# Side-chain changes in a nanobody against protein-L-isoaspartate O-methyltransferase

A glutamine in the N-terminal helix of a gammaproteobacterial protein-L-isoaspartate O-methyltransferase lies at the centre of the site examined here. The binder is a nanobody, numbered sequentially rather than by an antibody scheme. All structures and binding effects are computed, not measured.

Target: MQLEHARQRMIYHQIRPWDVSDNRVLETLASVPRERFVPEQFRELAFADTAIPLPCDQTMLKPVIEGRMLQNLDIRQDNKVLVIGTGSGFLTACVARLGGQVISIDIHRELVEIAAAKLADEQIHNVELRTEDYNDFHASSRFDRILVAGSMPIFDARLPEWLQPGGKLVMITGEAPAMEVELVSRDENSYKREILFETVVQSLENVATPEEFKF

Starting nanobody: QVQLVETGGGLVQAGGSLRLSCAASGSTDSIAIIGWFRQAPGKEREFVATIFWDGTLPYYADSVKGRFTISRDNGKNMVYLQMHSLKPEDTAIYYCAAEDESSADEEDGLDYWGQGTQVTVSS

Predicted structure:
């Protein structure tokens, strides 16, 4: 099968049917070569509806989750965007095509180094990659958009504080078997949380968890 | 079933233009993705361009970006490949091919093929 046709089939059959209709997002998913961000040993799975293994015991999000998160985040070309969980670099590449300035952080140096090489190969230059635990992250200025590419058992109220007024973030809260992808929209002094859909994804590392025995 | 018939091929000098047409007939409401592939003598068939049947999301091979445009007329069962700035390396048989919506789980995905139209670009 031709790679270009397989990519189009992923978009048509896996992504569009799940209410992903924004042409900017669909064009981005068509133009960023997902197969080049997948580890070589799993390249045949680049367009499969599955979570692909990465180094450091991490995983890529399924294509449909990536498409839905990108659409609901509503990234604009003049936006400053934070990505938490660089992973393979694929979502960071998509965000970089849609937005202006991108900071992408991951706790795993190996993933950051691999992603940096992949972004350079794709001639994507509007991204600053950092090896950093998000708990230690210090934002010198606020962001228009934040994308959290892994789940957190407990909602982290620090994340909306990093948004500009009018900013949005997409995050995933809860624990298996039922996690919720949420859109969080900030105004001047508060934020609103809207549940978009349910899924199961790998948790970010070093996130707060509830103690089982207290419930 | 769907039948695809290509027209518009021919001989053209380098730098020239051609427009290929693909007429689809039969159960065309079942088409998901349609596009153009080409095969030069002694080479494997290669992707040129695709578009969704509803006319959205055109996508091109790197070798033809900026020179070729794929389109579908609203309300017609026609797909076009407008080719500009043609080069001798564009010489090939050009095939229209389409995926049926029912083939979502199939590995190949291209269910229908036309017989092809020859494009020859002289230097």
């Amino acid at each position: 099968m031709q790679l270009e046709h397989a990519r189009q089939r992923m978009i048509y059959h896996q992504i569009r049917p799940w209410d992903v209709s924004d042409n900017r997002v669909l064009e981005t998913l068509a133009s960023v070569p997902r197969e080049r961000f997948v580890p070589e040993q799993f390249r045949e799975l680049a367009f499969a509806d599955t979570a692909i293994p990465l180094p450091c015991d991490q995983t890529m999000l399924k294509p449909v989750i990536e498409g839905r998160m990108l659409q609901n985040l509503d990234i604009r070309q003049d936006n400053k965007v934070l990505v938490i969980g660089t992973g393979s670099g694929f979502l960071t590449a998509c965000v970089a095509r849609l937005g202006g300035q991108v900071i992408s952080i991951d706790i795993h140096r190996e993933l950051v180094e691999i992603a940096a090489a992949k972004l350079a190969d794709e001639q994507i230059h509007n991204v600053e990659l950092r090896t950093e635990d998000y708990n230690d992250f210090h934002a010198s200025s606020r962001f228009d958009r934040i994308l959290v590419a892994g789940s957190m058992p407990i909602f982290d109220a620090r994340l909306p504080e990093w948004l500009q007024p009018g900013g949005k973030l997409v995050m995933i809260t809860g624990e298996a078997p039922a996690m919720e992808v949420e859109l969080v929209s900030r105004d001047e002094n508060s934020y609103k949380r809207e549940i978009l859909f349910e899924t199961v994804v790998q948790s970010l590392e070093n996130v707060a968890t509830p103690e089982e025995f207290k419930f | 079933q769907v039948q695809l018939v290509e027209t518009g091929g021919g001989l053209v000098q380098a730098g020239g233009s051609l427009r290929l047409s693909c007429a689809a007939s039969g159960s065309t409401d079942s088409i998901a993705i349609i596009g153009w592939f080409r095969q030069a003598p002694g080479k494997e068939r290669e992707f040129v361009a695709t578009i969704f049947w509803d006319g959205t999301l055109p996508y091109y091979a790197d070798s033809v970006k900026g020179r070729f445009t794929i389109s579908r007329d609203n309300g017609k069962n026609m797909v076009y490949l407008q080719m500009h700035s043609l080069k001798p390396e564009d010489t090939a048989i050009y095939y229209c091919a389409a995926e049926d919506e029912s083939s979502a789980d199939e590995e190949d995905g291209l269910d229908y093929w036309g017989q092809g139209t020859q494009v020859t670009v002289s230097s």

Initially, the binder's CDR2 surrounds that glutamine, target Gln8, while CDR1 and CDR3 meet target His5, Arg9 and Tyr12. Each variant is built on and compared with the reference, the best design up to that point.

## 1. Y59L/A104P

The Y59L/A104P variant probably binds better, according to the prediction, and becomes the reference. In CDR2, Leu59 keeps the tyrosine's contacts with target Glu4 and Gln8 but gives up Ala30 and a hydrogen bond to Arg7. In CDR3, Pro104 leaves target His13, and the backbone hydrogen bonds from binder positions 104 and 106 to target Arg9 disappear. These losses do not explain the gain, and neither change can be credited alone.

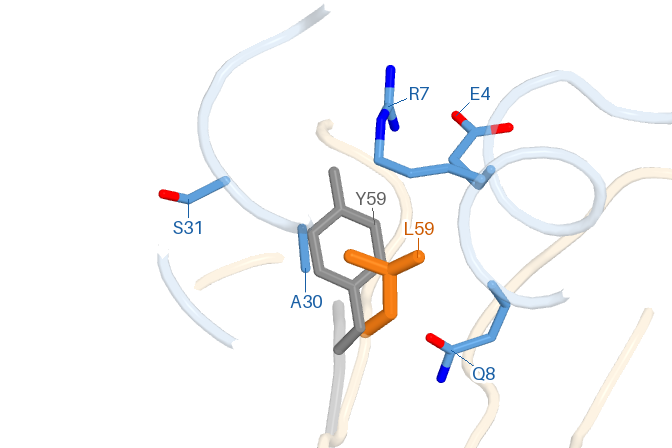
Y59L near target Glu4, Arg7, Gln8 and Ala30, with the old side chain gray, the new one orange and target residues blue. Here and below, any dashes link polar atoms that lie close in one sampled model; the description keeps to bonds found in a majority of the models.

## 2. F52W

The F52W complex is predicted to be much tighter than the reference, and the change is kept. Like the phenylalanine, Trp52 in CDR2 lies against target Gln8, Ile11, Tyr12 and Arg16, but it also reaches Leu26 and hydrogen-bonds to Gln8. The indole's larger surface and NH donor appear to suit this partly polar patch, outweighing the loss of binder Asp54's salt bridge with target Arg16.

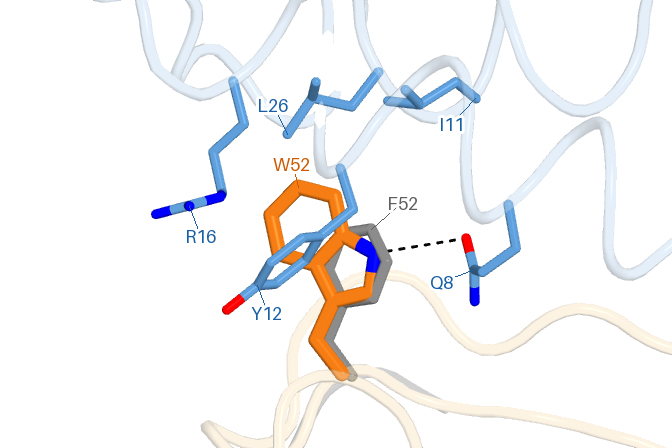
F52W among target Gln8, Ile11, Tyr12, Arg16 and Leu26.

## 3. A32G

Introduced into CDR1, A32G is a large setback for predicted binding. The alanine methyl rests against target Tyr12, which glycine only grazes. Binder Glu99 also loses its hydrogen bond to target His5. The methyl probably provides useful packing, and glycine may loosen the loop.

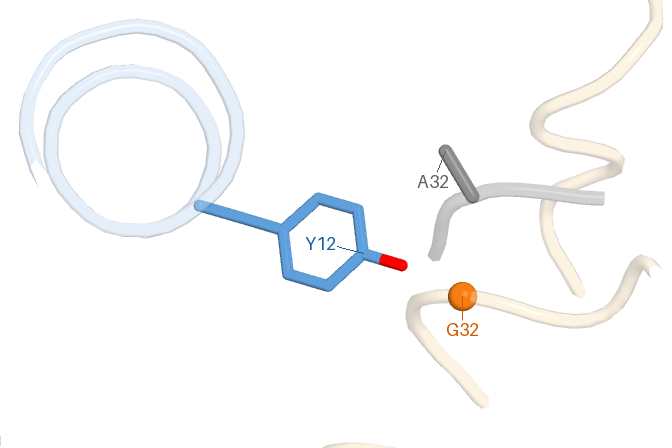
A32G beside target Tyr12.

## 4. E106Q/G109Y

With E106Q/G109Y, modelled binding drops. Both CDR3 positions remain marginal: residue 106 shifts from brushing target Met1 to brushing Arg9, and Tyr109 only skims target His5, much as glycine does. The contacts offer no clear reason for the decline.

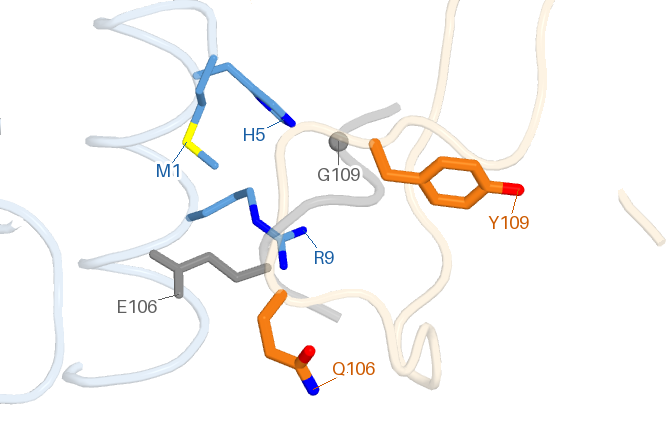
E106Q/G109Y near target Met1, His5 and Arg9.

## 5. L110F

The L110F variant is expected to bind far worse. Phe110 in CDR3 still contacts target His5, but binder Ile33 no longer does, and framework Arg45 loses a backbone hydrogen bond to target Gln2. The rigid ring may disturb the fit around the histidine.

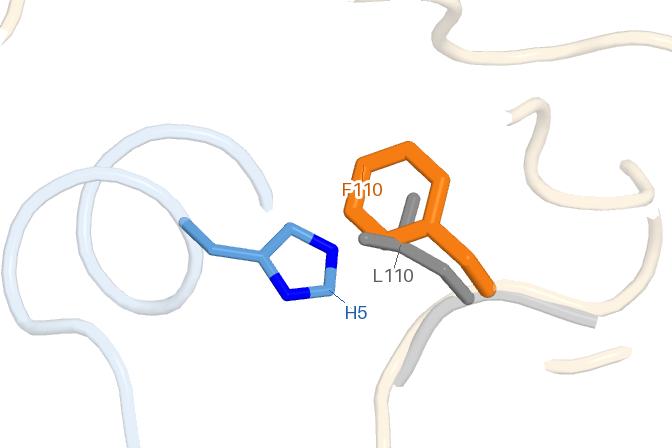
L110F beside target His5.

## 6. L110S

The computed L110S complex is much weaker than the reference. Serine hardly reaches target His5, binder Ile33 again loses that residue, and binder Glu99 loses its hydrogen bond to target His13. With both a larger and a smaller side chain faring poorly, leucine's size and shape seem to matter.

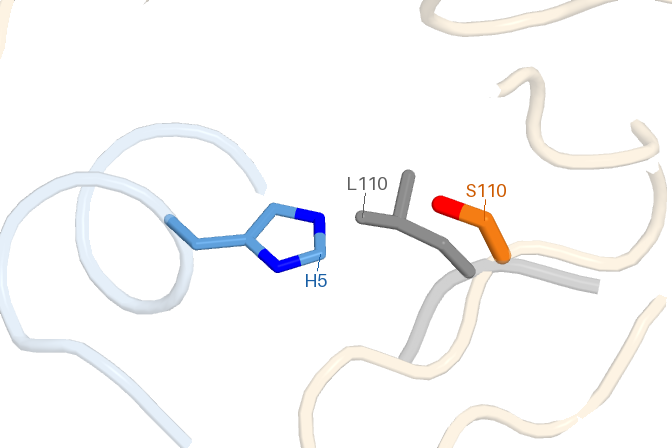
L110S beside target His5.

## 7. L57Y

In CDR2, L57Y is a major predicted setback. Leu57 contacts target Ile11, Leu26, Glu27 and Ala30 while making a backbone hydrogen bond to Gln8. The tyrosine variant cannot be placed reliably on the target, so its contacts are unknown. The ring may be too long for this largely nonpolar space.

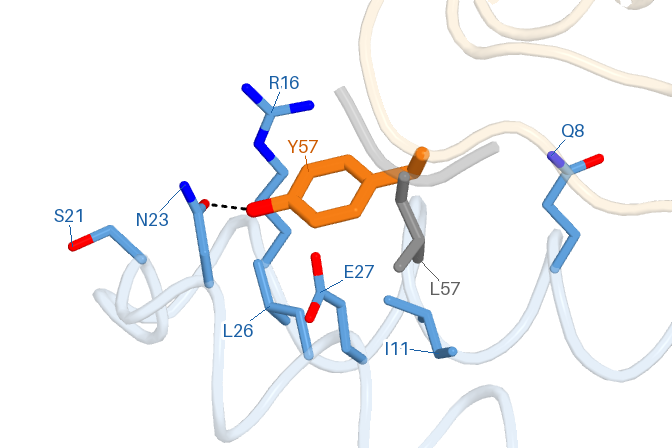
L57Y near target Gln8, Ile11, Leu26 and Glu27.

## 8. A32M/E101Y

With A32M/E101Y, predicted binding falls sharply. In the reference, Ala32 in CDR1 and Glu101 in CDR3 both touch target Tyr12, and the glutamate hydrogen-bonds to it. The variant has no dependable binding geometry. Crowding around Tyr12 is plausible, but either change could be responsible.

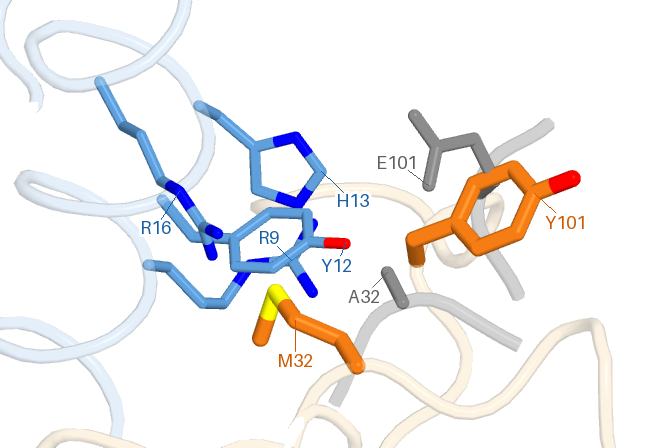
A32M/E101Y near target Arg9, Tyr12, His13 and Arg16.

## 9. L59R

The L59R variant binds far worse in the model. Arg59 forms a salt bridge with target Glu4 and a hydrogen bond to the Ala30 backbone, but loses leucine's contact with Gln8. Elsewhere, binder Ile33 separates from target His5 and Arg9, and binder Arg45 from target Gln2. Accommodating the long side chain apparently costs more than its polar bonds return.

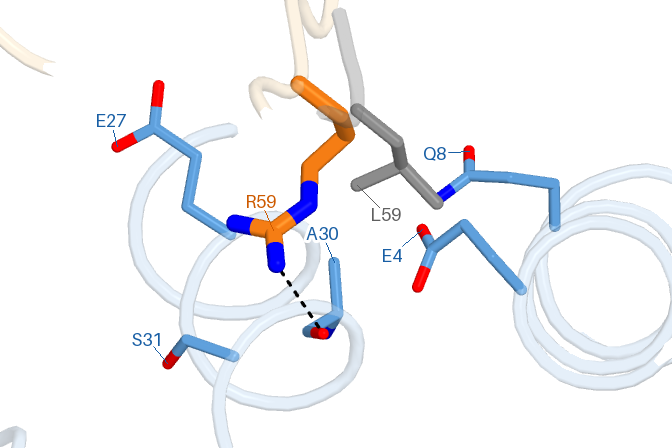
L59R near target Glu4, Gln8, Glu27 and Ala30.

## 10. I51F/W52L

The I51F/W52L complex is predicted to be far weaker than the reference. Position 51 in CDR2 only grazes target Gln8 with either residue. Leu52 loses tryptophan's hydrogen bond to Gln8 and its contacts with target Ile11 and Leu26, although binder Asp54 regains its salt bridge with target Arg16. The result agrees with the value of the indole in variant 2, but Phe51 may also contribute.

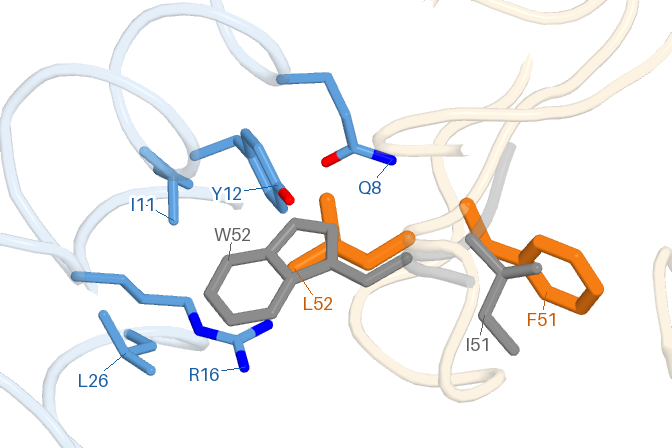
I51F/W52L near target Gln8, Ile11, Tyr12, Arg16 and Leu26.

## 11. L57P/L59Y

Together, L57P/L59Y are a severe setback for computed binding, and the binder's placement becomes uncertain. Proline lacks an amide hydrogen and restricts the backbone, which could disrupt the hydrogen bond from binder position 57 to target Gln8. Tyr59 is accommodated in the starting design, making proline the likelier cause, though it is not tested alone.

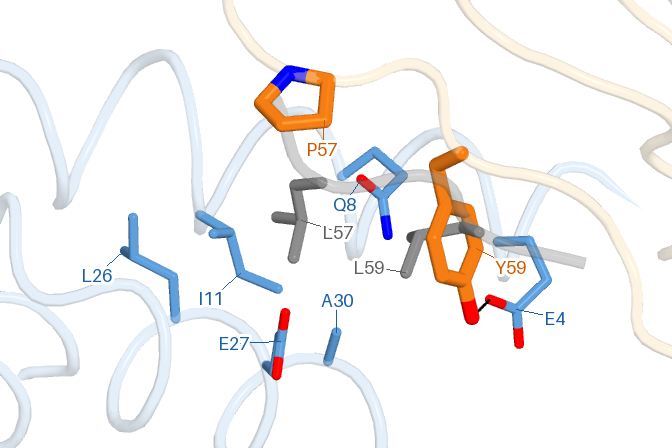
L57P/L59Y near target Glu4, Gln8, Ile11, Leu26 and Ala30.

## 12. S103T/E106M

With S103T/E106M, modelled binding holds steady, and the reference is retained. Ser103 only brushes target Arg9, and Thr103 makes no lasting contact. Met106, like the glutamate, just skims target Met1. These CDR3 side chains appear to contribute little.

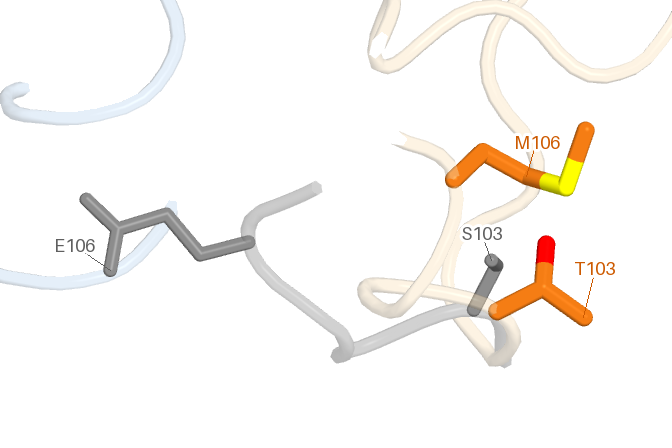
S103T/E106M, with the old binder laid onto the new pose and no target residue close enough to be drawn.

## 13. T50Q/L110N

The T50Q/L110N variant is expected to bind much worse. It replaces Thr50 in CDR2, which hydrogen-bonds to target Gln8, and Leu110, which lies against target His5. No trustworthy arrangement of the complex emerges. The sensitivity of position 110 could account for this, but the two effects cannot be separated.

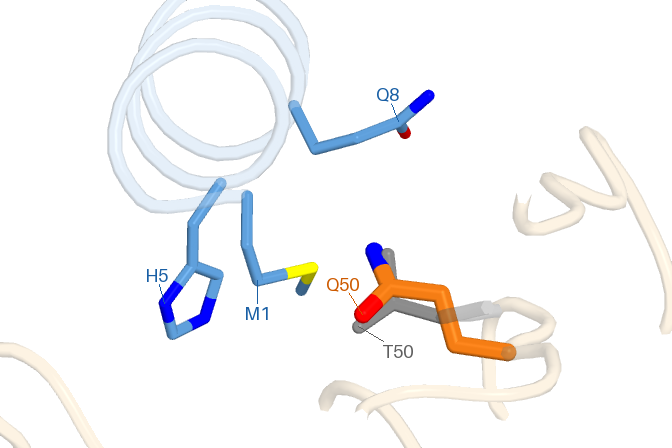
The T50Q change near target Met1, His5 and Gln8.

## 14. L57I/E106S

The L57I/E106S complex is predicted to be tighter than the reference and replaces it. Ile57 keeps the backbone hydrogen bond to target Gln8 and the contact with Leu26, exchanging Ile11, Glu27 and Ala30 for Asn23. Ser106 has no persistent target contact. Binder Leu59 now meets target Glu4, and binder Gly109 gains a backbone hydrogen bond to target His5. The binder may sit more favorably overall, but neither change is isolated.

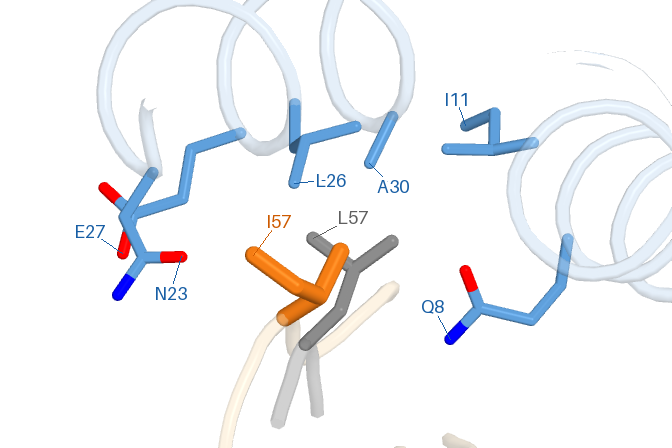
The L57I change near target Gln8, Ile11, Asn23, Leu26 and Glu27.

## 15. T50H

In this binder, T50H is a large predicted setback. His50 abandons threonine's hydrogen bond to target Gln8 and instead bonds to and lies against target His5, which binder Phe47 no longer contacts. A small hydroxyl side chain seems to suit this position better than a ring that intrudes on its neighbours.

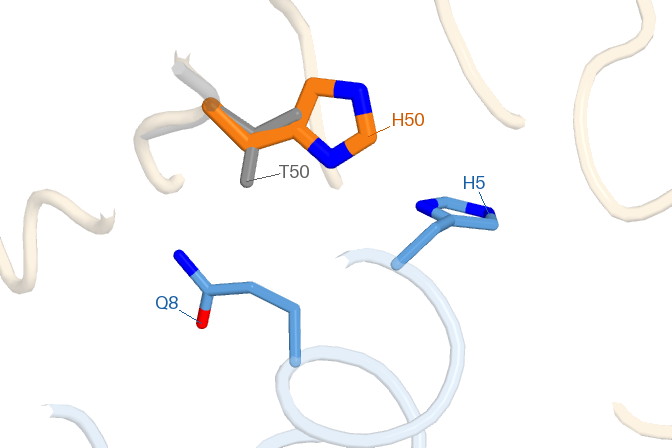
T50H near target His5 and Gln8.

## 16. L59F

With L59F, computed binding drops steeply. Phe59 keeps target Arg7, Gln8 and Ala30 but trades Glu4 for Ile11, and binder Asp62 comes close to the like-charged Glu4. As with L59R, binder Ile33 loses target His5 and Arg9, and binder Arg45 loses target Gln2. This repetition suggests that larger side chains here shift the binder on the helix.

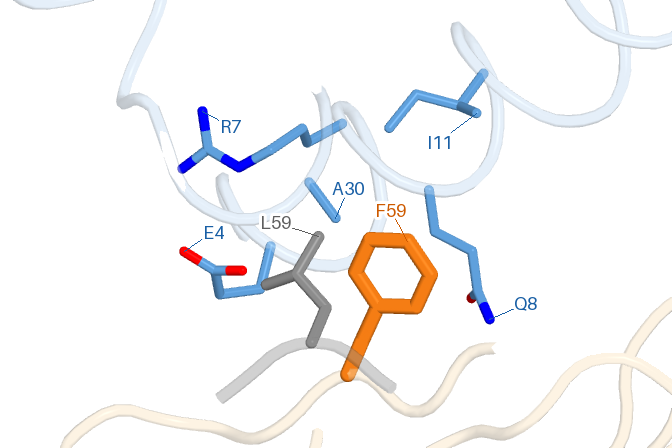
L59F near target Glu4, Arg7, Gln8, Ile11 and Ala30.

## 17. I33V/L59W

The I33V/L59W variant is predicted to bind far worse, and its position on the target is unresolved. Valine shortens a CDR1 side chain that spans target His5, Gln8, Arg9 and Tyr12, while tryptophan adds bulk at binder position 59, where arginine and phenylalanine already fare poorly. Either or both could explain the loss.

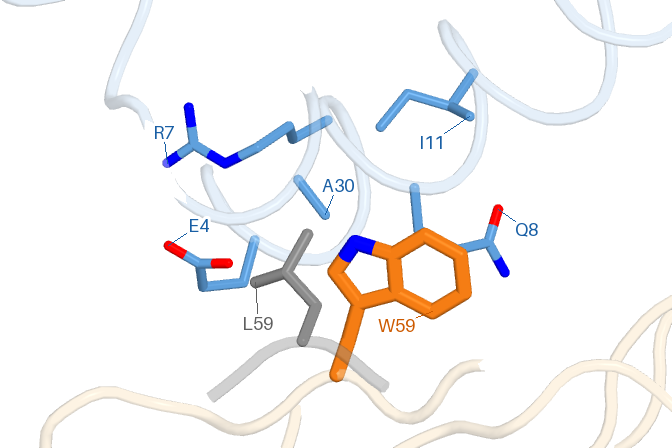
The L59W change near target Glu4, Arg7, Gln8, Ile11 and Ala30.

## The best design

Variant 14, carrying F52W/L57I/Y59L/A104P/E106S, is the best design. It is predicted to bind far better than the starting nanobody, and its interface is modelled with confidence.

Final nanobody: QVQLVETGGGLVQAGGSLRLSCAASGSTDSIAIIGWFRQAPGKEREFVATIWWDGTIPLYADSVKGRFTISRDNGKNMVYLQMHSLKPEDTAIYYCAAEDESSPDSEDGLDYWGQGTQVTVSS

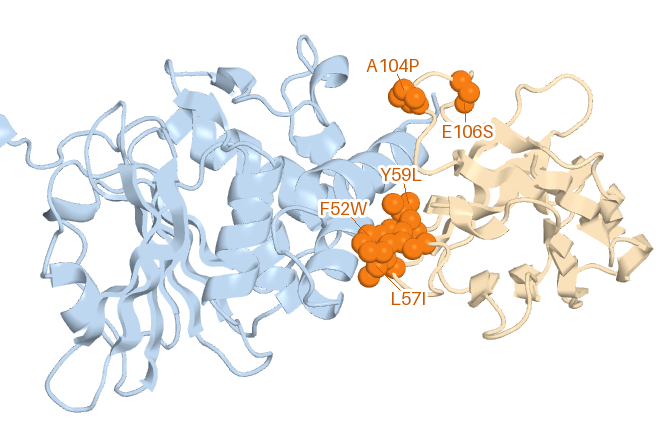
The final complex, with the target pale blue, the binder pale orange and side chains that differ from the start as orange spheres.

## What the target wants from a binder

The predictions favor a close fit around target Gln8, with hydrogen bonds from binder Thr50, Trp52 and the backbone of position 57. Tryptophan at 52, which also covers target Ile11, Tyr12, Arg16 and Leu26, gives the clearest single gain. Binder positions 57 and 59 do best with medium-sized aliphatic residues, isoleucine and leucine in the final design.

Further along the interface, the models favor binder Ala32 against target Tyr12 and binder Leu110 against target His5. Binder Ile33 spans both of these target residues, and binder Glu99 forms a salt bridge with target Arg9, though neither is tested alone. Binder positions 103 and 106 appear more permissive.

The changes to avoid, by these predictions, are aromatic rings at binder positions 50, 57, 59 and 110, arginine at 59, and shrinking residue 32 or 110. A new salt bridge or hydrogen bond does not appear to pay when it displaces existing contacts with the target helix.